# Side-chain substitutions in a minibinder against a cupin

The target was a cupin from a candidate division NC10 bacterium.

Target sequence: MKKKKSGKSRRRRAPRRAPSKRRAPLGHSGTDQLLAPITGADRRTVAGVTVDTLRAANGRVKRLVYPPGFRWSTHMKPLVGTSFCMHGHVGFLARGHIRGQYGDGCSFEHAAPSLVVIEPGHDAWVVGGEAAVLIQFDAEGATARQFGLPDAHRHA

Starting binder sequence: SDILRALARPIETPDELGELGKRLVARYRAAGRDSGRRFSDEEIALIDRRIVEFFAALSRRRRR

Computed backbone of the complex, before any changes:
Amino acid sequence: MKKKKSGKSRRRRAPRRAPSKRRAPLGHSGTDQLLAPITGADRRTVAGVTVDTLRAANGRVKRLVYPPGFRWSTHMKPLVGTSFCMHGHVGFLARGHIRGQYGDGCSFEHAAPSLVVIEPGHDAWVVGGEAAVLIQFDAEGATARQFGLPDAHRHA
Amino acid sequence: SDILRALARPIETPDELGELGKRLVARYRAAGRDSGRRFSDEEIALIDRRIVEFFAALSRRRRR
């Protein structure tokens, strides 16, 4: 009894959807308003990551777009020079899927939509073929300290 | 929910979005170890909607 899963999800009747290509995501027309260009934002591109920054009263709000295939230790580490990313990240993952690992071996994973709080001392990478879009709340200076996070992740 | 009350109206400025960030951190810290209890599906959906609305509106207004 019970229910099933059957599957699948599809059961439709009408061929709905005549398949355009795989399942074009949700059938939307391809415009994602979250990613629309922002006039007046300070935009930078670093290691393939597009960063748009807006000033707020005591900090900054950033929209970061990490392309598929991005991995901090591969693409950003050569520019930054540290063994791990030593920034804290407090934000909201609005699109995509990321995984990461701290220097002590502890790992994390976030699939959008999700709150993200990542402590300093990590590597991280985009999973899958969709770009990851993070809305990051940044404090000038040391974000982790300003938001009350530890200065590095430690696992017992 | 403090998050649902705080987001009852659209986010219109970067300062308001930054204040959302502080509320999210506060809730994360208050939950402590209960990581399985991060945010409800309703909270997450509202956060997502308000953030998308903010960037969509900002992009159209070019402003200044």

All structures and effects on binding described here came from computation, not from experiment.

## The third helix and its neighbors

The first candidate combined I44W and D48L in the binder's third helix. Both original residues lay against target F92 and P113, and D48 also formed a salt bridge with target R95. The pair was predicted to be strongly deleterious. No reliable bound arrangement emerged, so crowding by tryptophan and loss of the charge pair were only possible explanations.

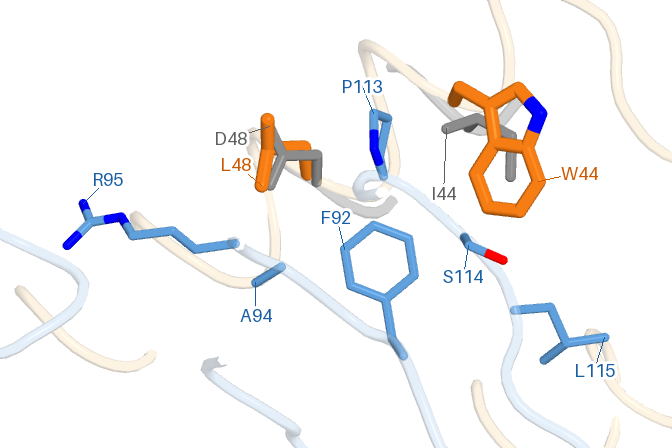
Binder substitutions I44W and D48L near target F92, R95 and P113, with old side chains in gray, new ones in orange and target residues in blue. The close-ups each come from a single predicted structure, whose polar contacts are dashed; the text counts only contacts that most of the models share.

The next candidate carried K22S in the second helix and A56S in the third. Binder K22 had grazed target N58, and binder A56 had rested against target Q33. The change was computed to be neutral and was not retained. S22 made a hydrogen bond to target N58 and S56 stayed against Q33, suggesting that small polar residues suited these polar neighbors without adding much.

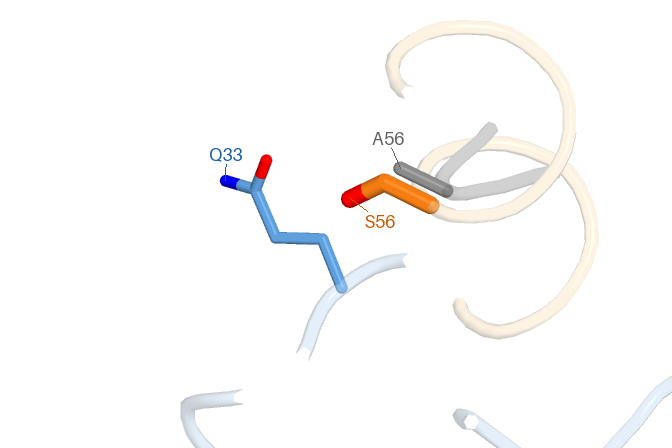
Binder substitution A56S beside target Q33.

Y28K and I44E replaced a second-helix tyrosine that contacted target L115 and V117, and the isoleucine next to target F92 and P113. This candidate ranked far lower than the starting design. It could not be placed on the target with confidence. Both substitutions brought charge to nonpolar surfaces, where shedding water would probably be costly, although their effects were not separated.

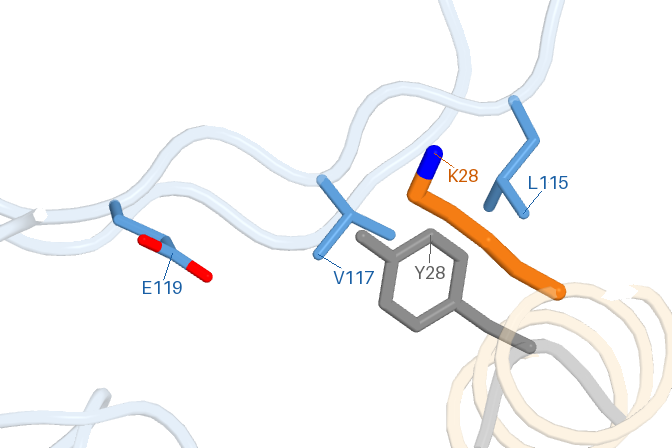
Binder substitution Y28K with target L115, V117 and E119.

A56H and S59I enlarged two third-helix residues that touched target Q33 and A36, respectively. Together they were predicted to impair binding severely. H56 still met Q33, but I59 only skimmed target P37, I38 and T39. Binder R29 gained a hydrogen bond to the backbone of target G148, while binder P14, F55 and R62 lost contact with target L54, L34 and T39, respectively. These scattered changes suggested that the added bulk disturbed the seating of the binder.

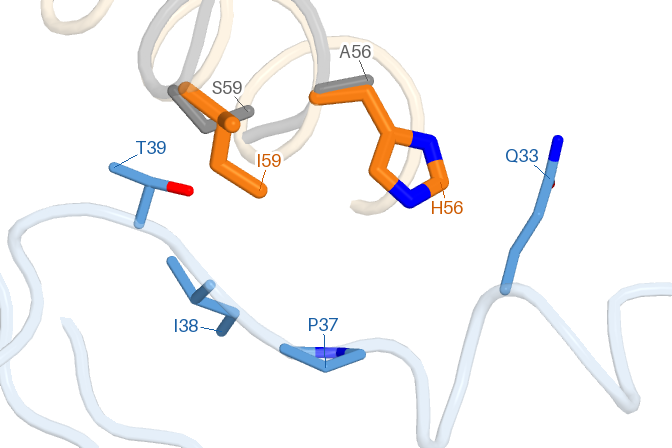
Binder substitutions A56H and S59I near target Q33, P37, I38 and T39, with the old binder superimposed on the new pose.

Y28R was then paired with D48L, altering the tyrosine on target L115 and V117 and the aspartate beside target F92, P113 and R95. The result was computed to be unfavorable. R28 kept the tyrosine's partners, and L48 contacted target F92, A94 and P113, but the salt bridge was gone. Binder V52 gained target Q33, whereas binder F55 lost L34 and binder R62 lost T39. Extra nonpolar contact apparently did not make up for losing the charge pair, the aromatic ring, or both.

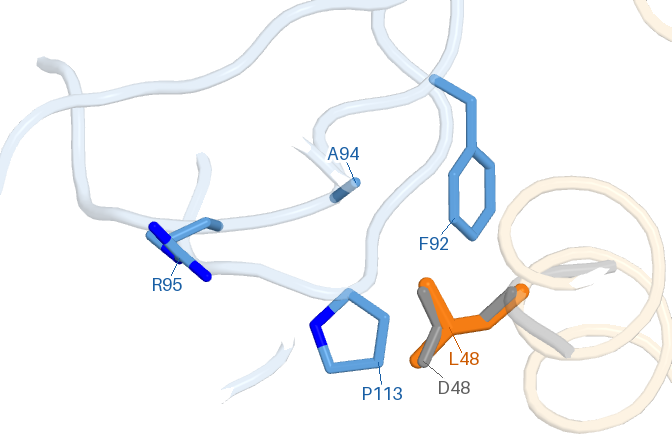
Binder substitution D48L among target F92, A94, R95 and P113.

Another candidate joined Y28R, at the same L115 and V117 patch of the target, with D15M. Binder D15, early in the second helix, had touched target A57 and hydrogen-bonded to its backbone. This combination ranked far worse than the starting design, and no dependable model of the complex was obtained. Because R28 had been compatible with a defined pose in the preceding candidate, suspicion fell partly on methionine, whose side chain is a poor hydrogen-bond partner.

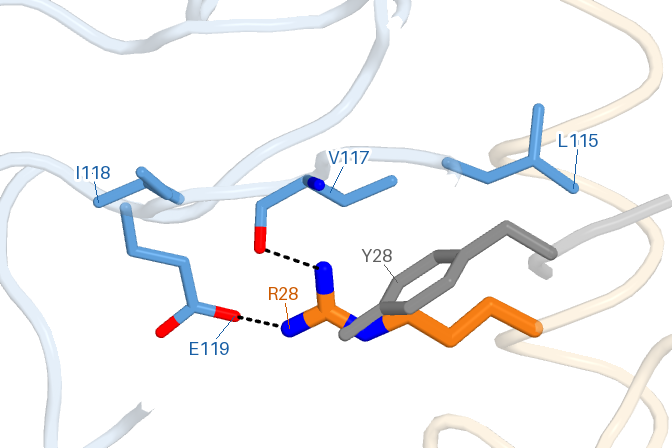
Binder substitution Y28R near target L115, V117, I118 and E119.

## The third helix and C-terminal tail

R60Q and R62P removed two binder arginines: R60 had marginal contact with target Q33, and R62, in the tail, lay against target T39. Their replacement was predicted to be neutral, and the starting design remained the best design so far. Neither new residue engaged the target consistently, which implied that the original contacts contributed little.

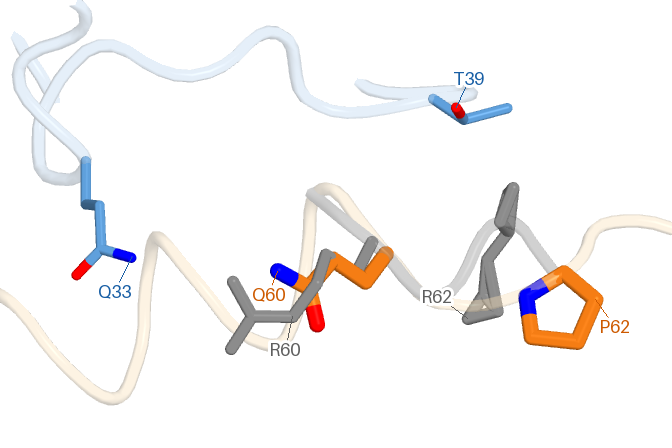
Binder substitutions R60Q and R62P with target Q33 and T39.

I47T and D48N changed adjacent binder residues on target F92, of which D48 also reached target P113 and R95. The candidate ranked lower. T47 still touched F92, and N48 touched F92 and P113, but the salt bridge disappeared, the binder shifted, and its R62 left target T39. Asparagine keeps roughly the shape of aspartate without its charge, so the result was consistent with a role for the salt bridge. The smaller, more polar threonine could also have been responsible.

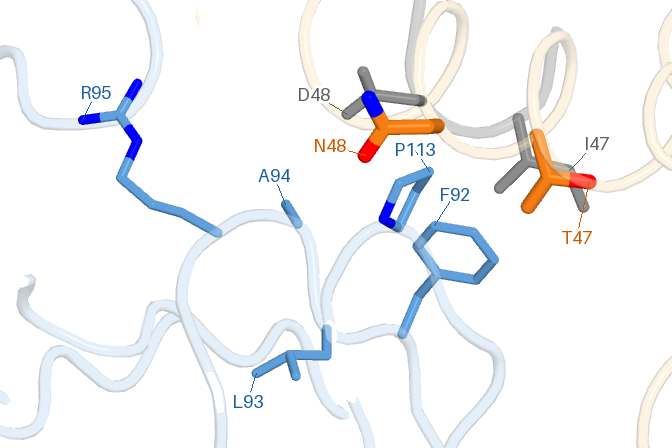
Binder substitutions I47T and D48N near target F92, R95 and P113.

F55W and L58M lay farther along the third helix. Binder F55 had sat among target L34, I38, R63 and I135, and binder L58 against target I38. The substitutions were predicted to impair binding. W55 kept the phenylalanine's partners and added target V61, M58 added target L54, and only the apparently dispensable contact of binder R62 with target T39 was lost. The contacts therefore did not explain the result, though the larger indole may have fitted with some strain.

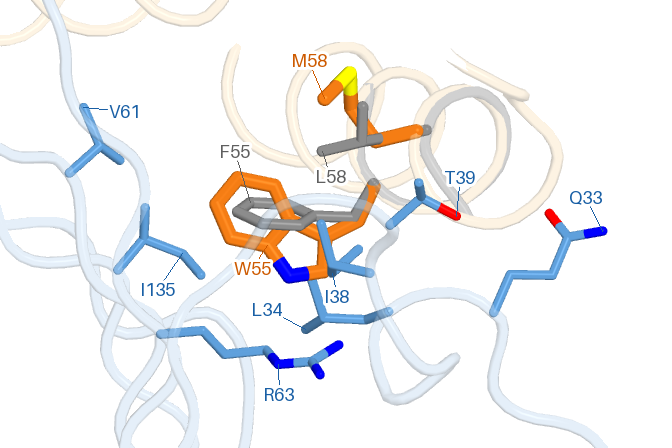
Binder substitutions F55W and L58M with target L34, I38, V61, R63 and I135.

## The nonpolar face of the target's strands

V25M altered a second-helix residue that contacted target V90 and F147, and the accompanying R63P altered a binder tail residue with no persistent partner. This candidate was predicted to be beneficial and became the best design so far. M25 retained both contacts and extended to target V117, P63 settled against target T39, and binder R29 gained a hydrogen bond to the backbone of target F147. The longer, flexible methionine plausibly filled the nonpolar patch better than valine, although the proline may have shared in the gain.

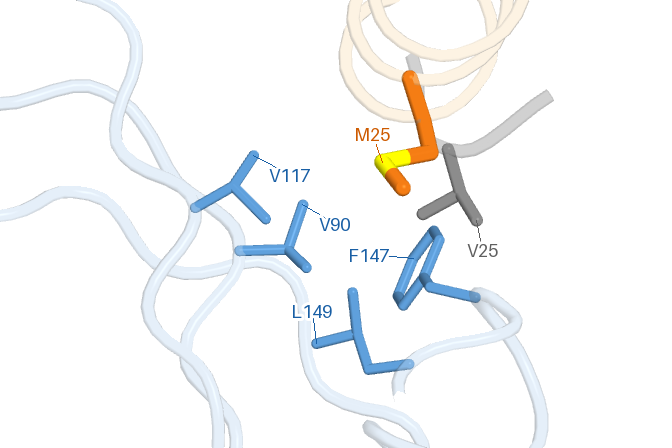
Binder substitution V25M among target V90, V117, F147 and L149.

On that background, I47L changed a residue touching target F92, and F55A removed the ring between target L34, I38, R63 and I135. The pair was computed to be highly unfavorable. L47 still met F92, but A55 reached only L34. Binder P14 gained target V61, while binder Y28, I44 and F54 lost target L115, F92 and L54, respectively. An emptied pocket at binder position 55 was the likeliest cause, with a contribution from the altered branching at 47 not excluded.

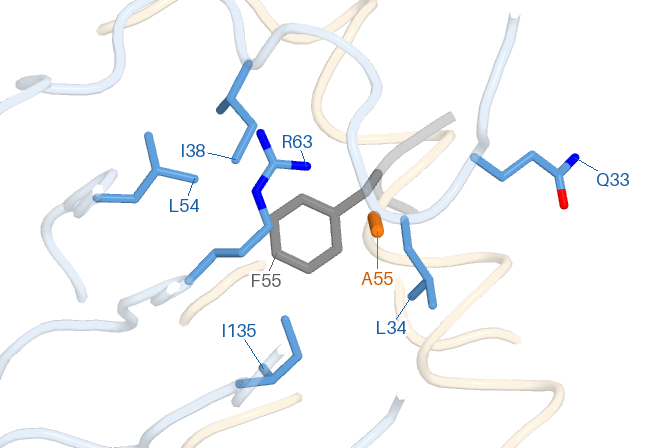
Binder substitution F55A with target L34, I38, R63 and I135.

L24M and F39Y modified residues in the binder's second helix and the following loop, both of which then contacted target L115. The candidate ranked worse than the best design so far. Both new residues kept that contact, and M24 also reached target G91 and F137, but binder Y28 lost its hold on L115. The longer side chain or the added hydroxyl may have displaced the tyrosine from this shared surface.

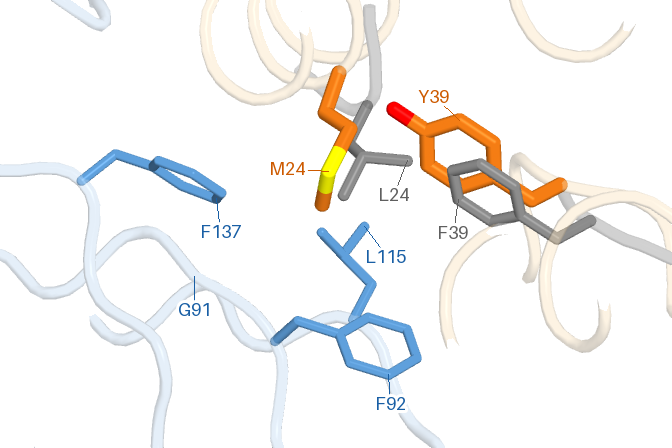
Binder substitutions L24M and F39Y near target G91, F92, L115 and F137.

M25E and I47T replaced the methionine on target V90, V117 and F147 and the isoleucine on target F92. Binding was predicted to be greatly impaired. T47 stayed on F92, but E25 retained only F147. Binder R29 lost its hydrogen bond to the target F147 backbone, although the backbone of binder G18 gained one to target N58. A carboxylate was probably ill suited to the nonpolar patch, and I47T, present in an earlier unfavorable candidate, may have added to the cost.

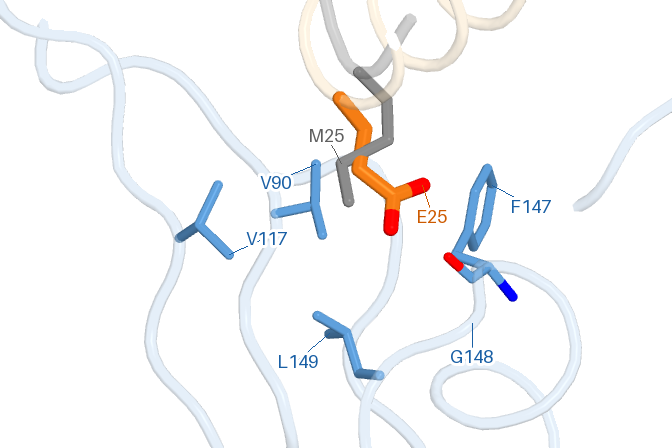
Binder substitution M25E with target V90, V117, F147 and L149.

## Helix contacts around target N58, R95 and F137

D15S and G18F fell early in the second helix. Binder D15 had touched target A57 and hydrogen-bonded to its backbone, while G18 had made only glancing contact with target V61. This candidate ranked higher, and both substitutions were carried forward with V25M and R63P. S15 preserved the hydrogen bond, and F18 nestled among target A56, N58, G59, V61, F137, D138, A139 and F147. Binder M25 gained target L149, and binder K22 lost target N58. The ring most likely filled a space that glycine had left empty, though it was never tested apart from D15S.

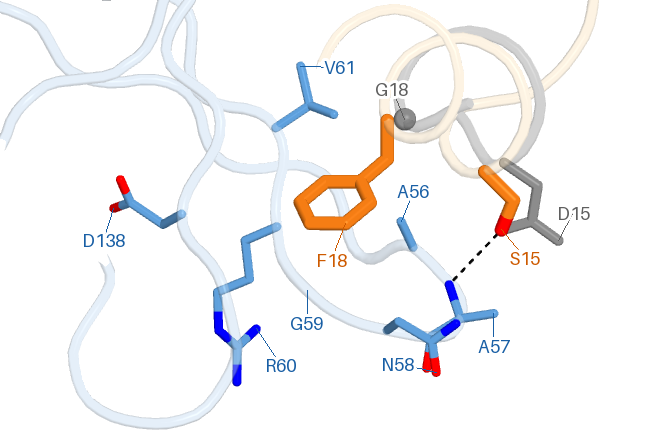
Binder substitutions D15S and G18F near target A56, A57, N58, G59, V61 and D138.

In the third helix, I47V shortened a residue on target F92, and V52T introduced a hydroxyl beside target L34. The outcome was predicted to be neutral, and neither substitution was kept. V47 maintained its contact, while T52 touched target Q33 and L34 and hydrogen-bonded to target R95. Binder F18 lost target F147. The new hydrogen bond may have done no more than offset the cost of desolvation and reduced nonpolar contact.

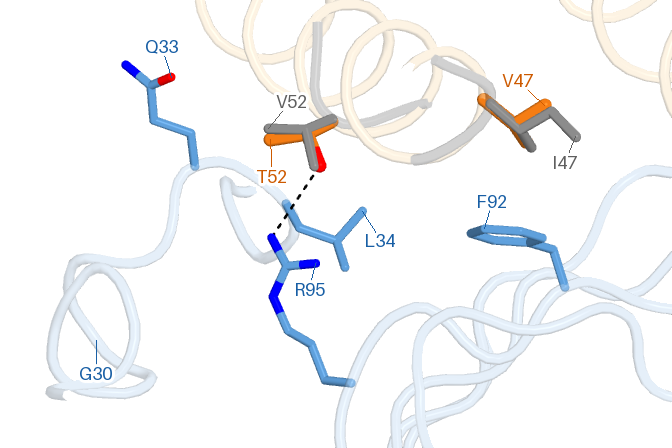
Binder substitutions I47V and V52T with target Q33, L34, F92 and R95.

L17E and G21S were made in the second helix, where L17 lay against target V61 and F137, and G21 just brushed target F137 and F147. The candidate ranked far lower than the best design so far. Its position on the target was too uncertain for contacts to be assigned. Burial of a charge against nonpolar residues was a plausible cause, and serine may also have crowded a close approach that glycine allowed.

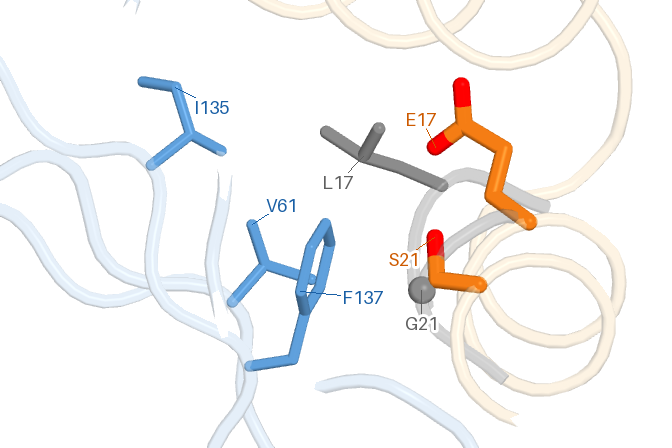
Binder substitutions L17E and G21S near target V61, I135 and F137, with the variant superimposed on the earlier design's pose.

## The interface as a whole

The best design overall carried D15S, G18F, V25M and R63P. It ranked better than the starting design, and its interface was predicted with confidence.

Final binder sequence: SDILRALARPIETPSELFELGKRLMARYRAAGRDSGRRFSDEEIALIDRRIVEFFAALSRRRPR

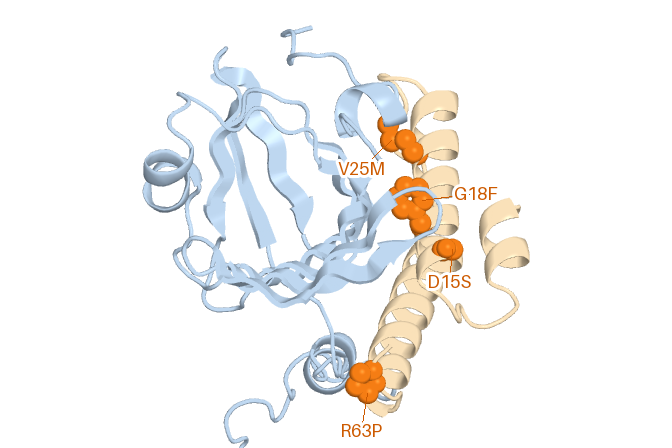
The final complex, with the target in pale blue, the binder in pale orange and the side chains that differ from the start as orange spheres.

The predictions favored a broad nonpolar face built from two binder helices. On the second helix, this meant leucine at 17 against target V61 and F137, an aromatic ring at 18 beside the target's N58 loop, methionine at 25 over target V90, V117, F147 and L149, and L24 and Y28 on target L115, joined by loop residue F39. On the third helix, it meant aliphatic residues at 44, 47 and 51 around target F92, and phenylalanine at 55 among target L34, I38, R63 and I135.

The favored polar features were aspartate at binder position 48, opposite target R95, and a short hydrogen-bonding residue at 15, facing the backbone of target A57. Binder R29 also bonded to the backbone of target F147 and G148. Small residues were preferred at binder positions 56 and 59, whereas 22, 60 and 62 tolerated the replacements tried.

Because substitutions came in pairs, these individual preferences remained inferences. With that limit, the predictions argued against charge at binder positions 17, 25, 28 and 44, threonine at 47, loss of the acid at 48, either alanine or tryptophan at 55, and added bulk at 44, 56 and 59. They favored filling vacant nonpolar space while leaving the established hydrophobic contacts and the salt bridge in place.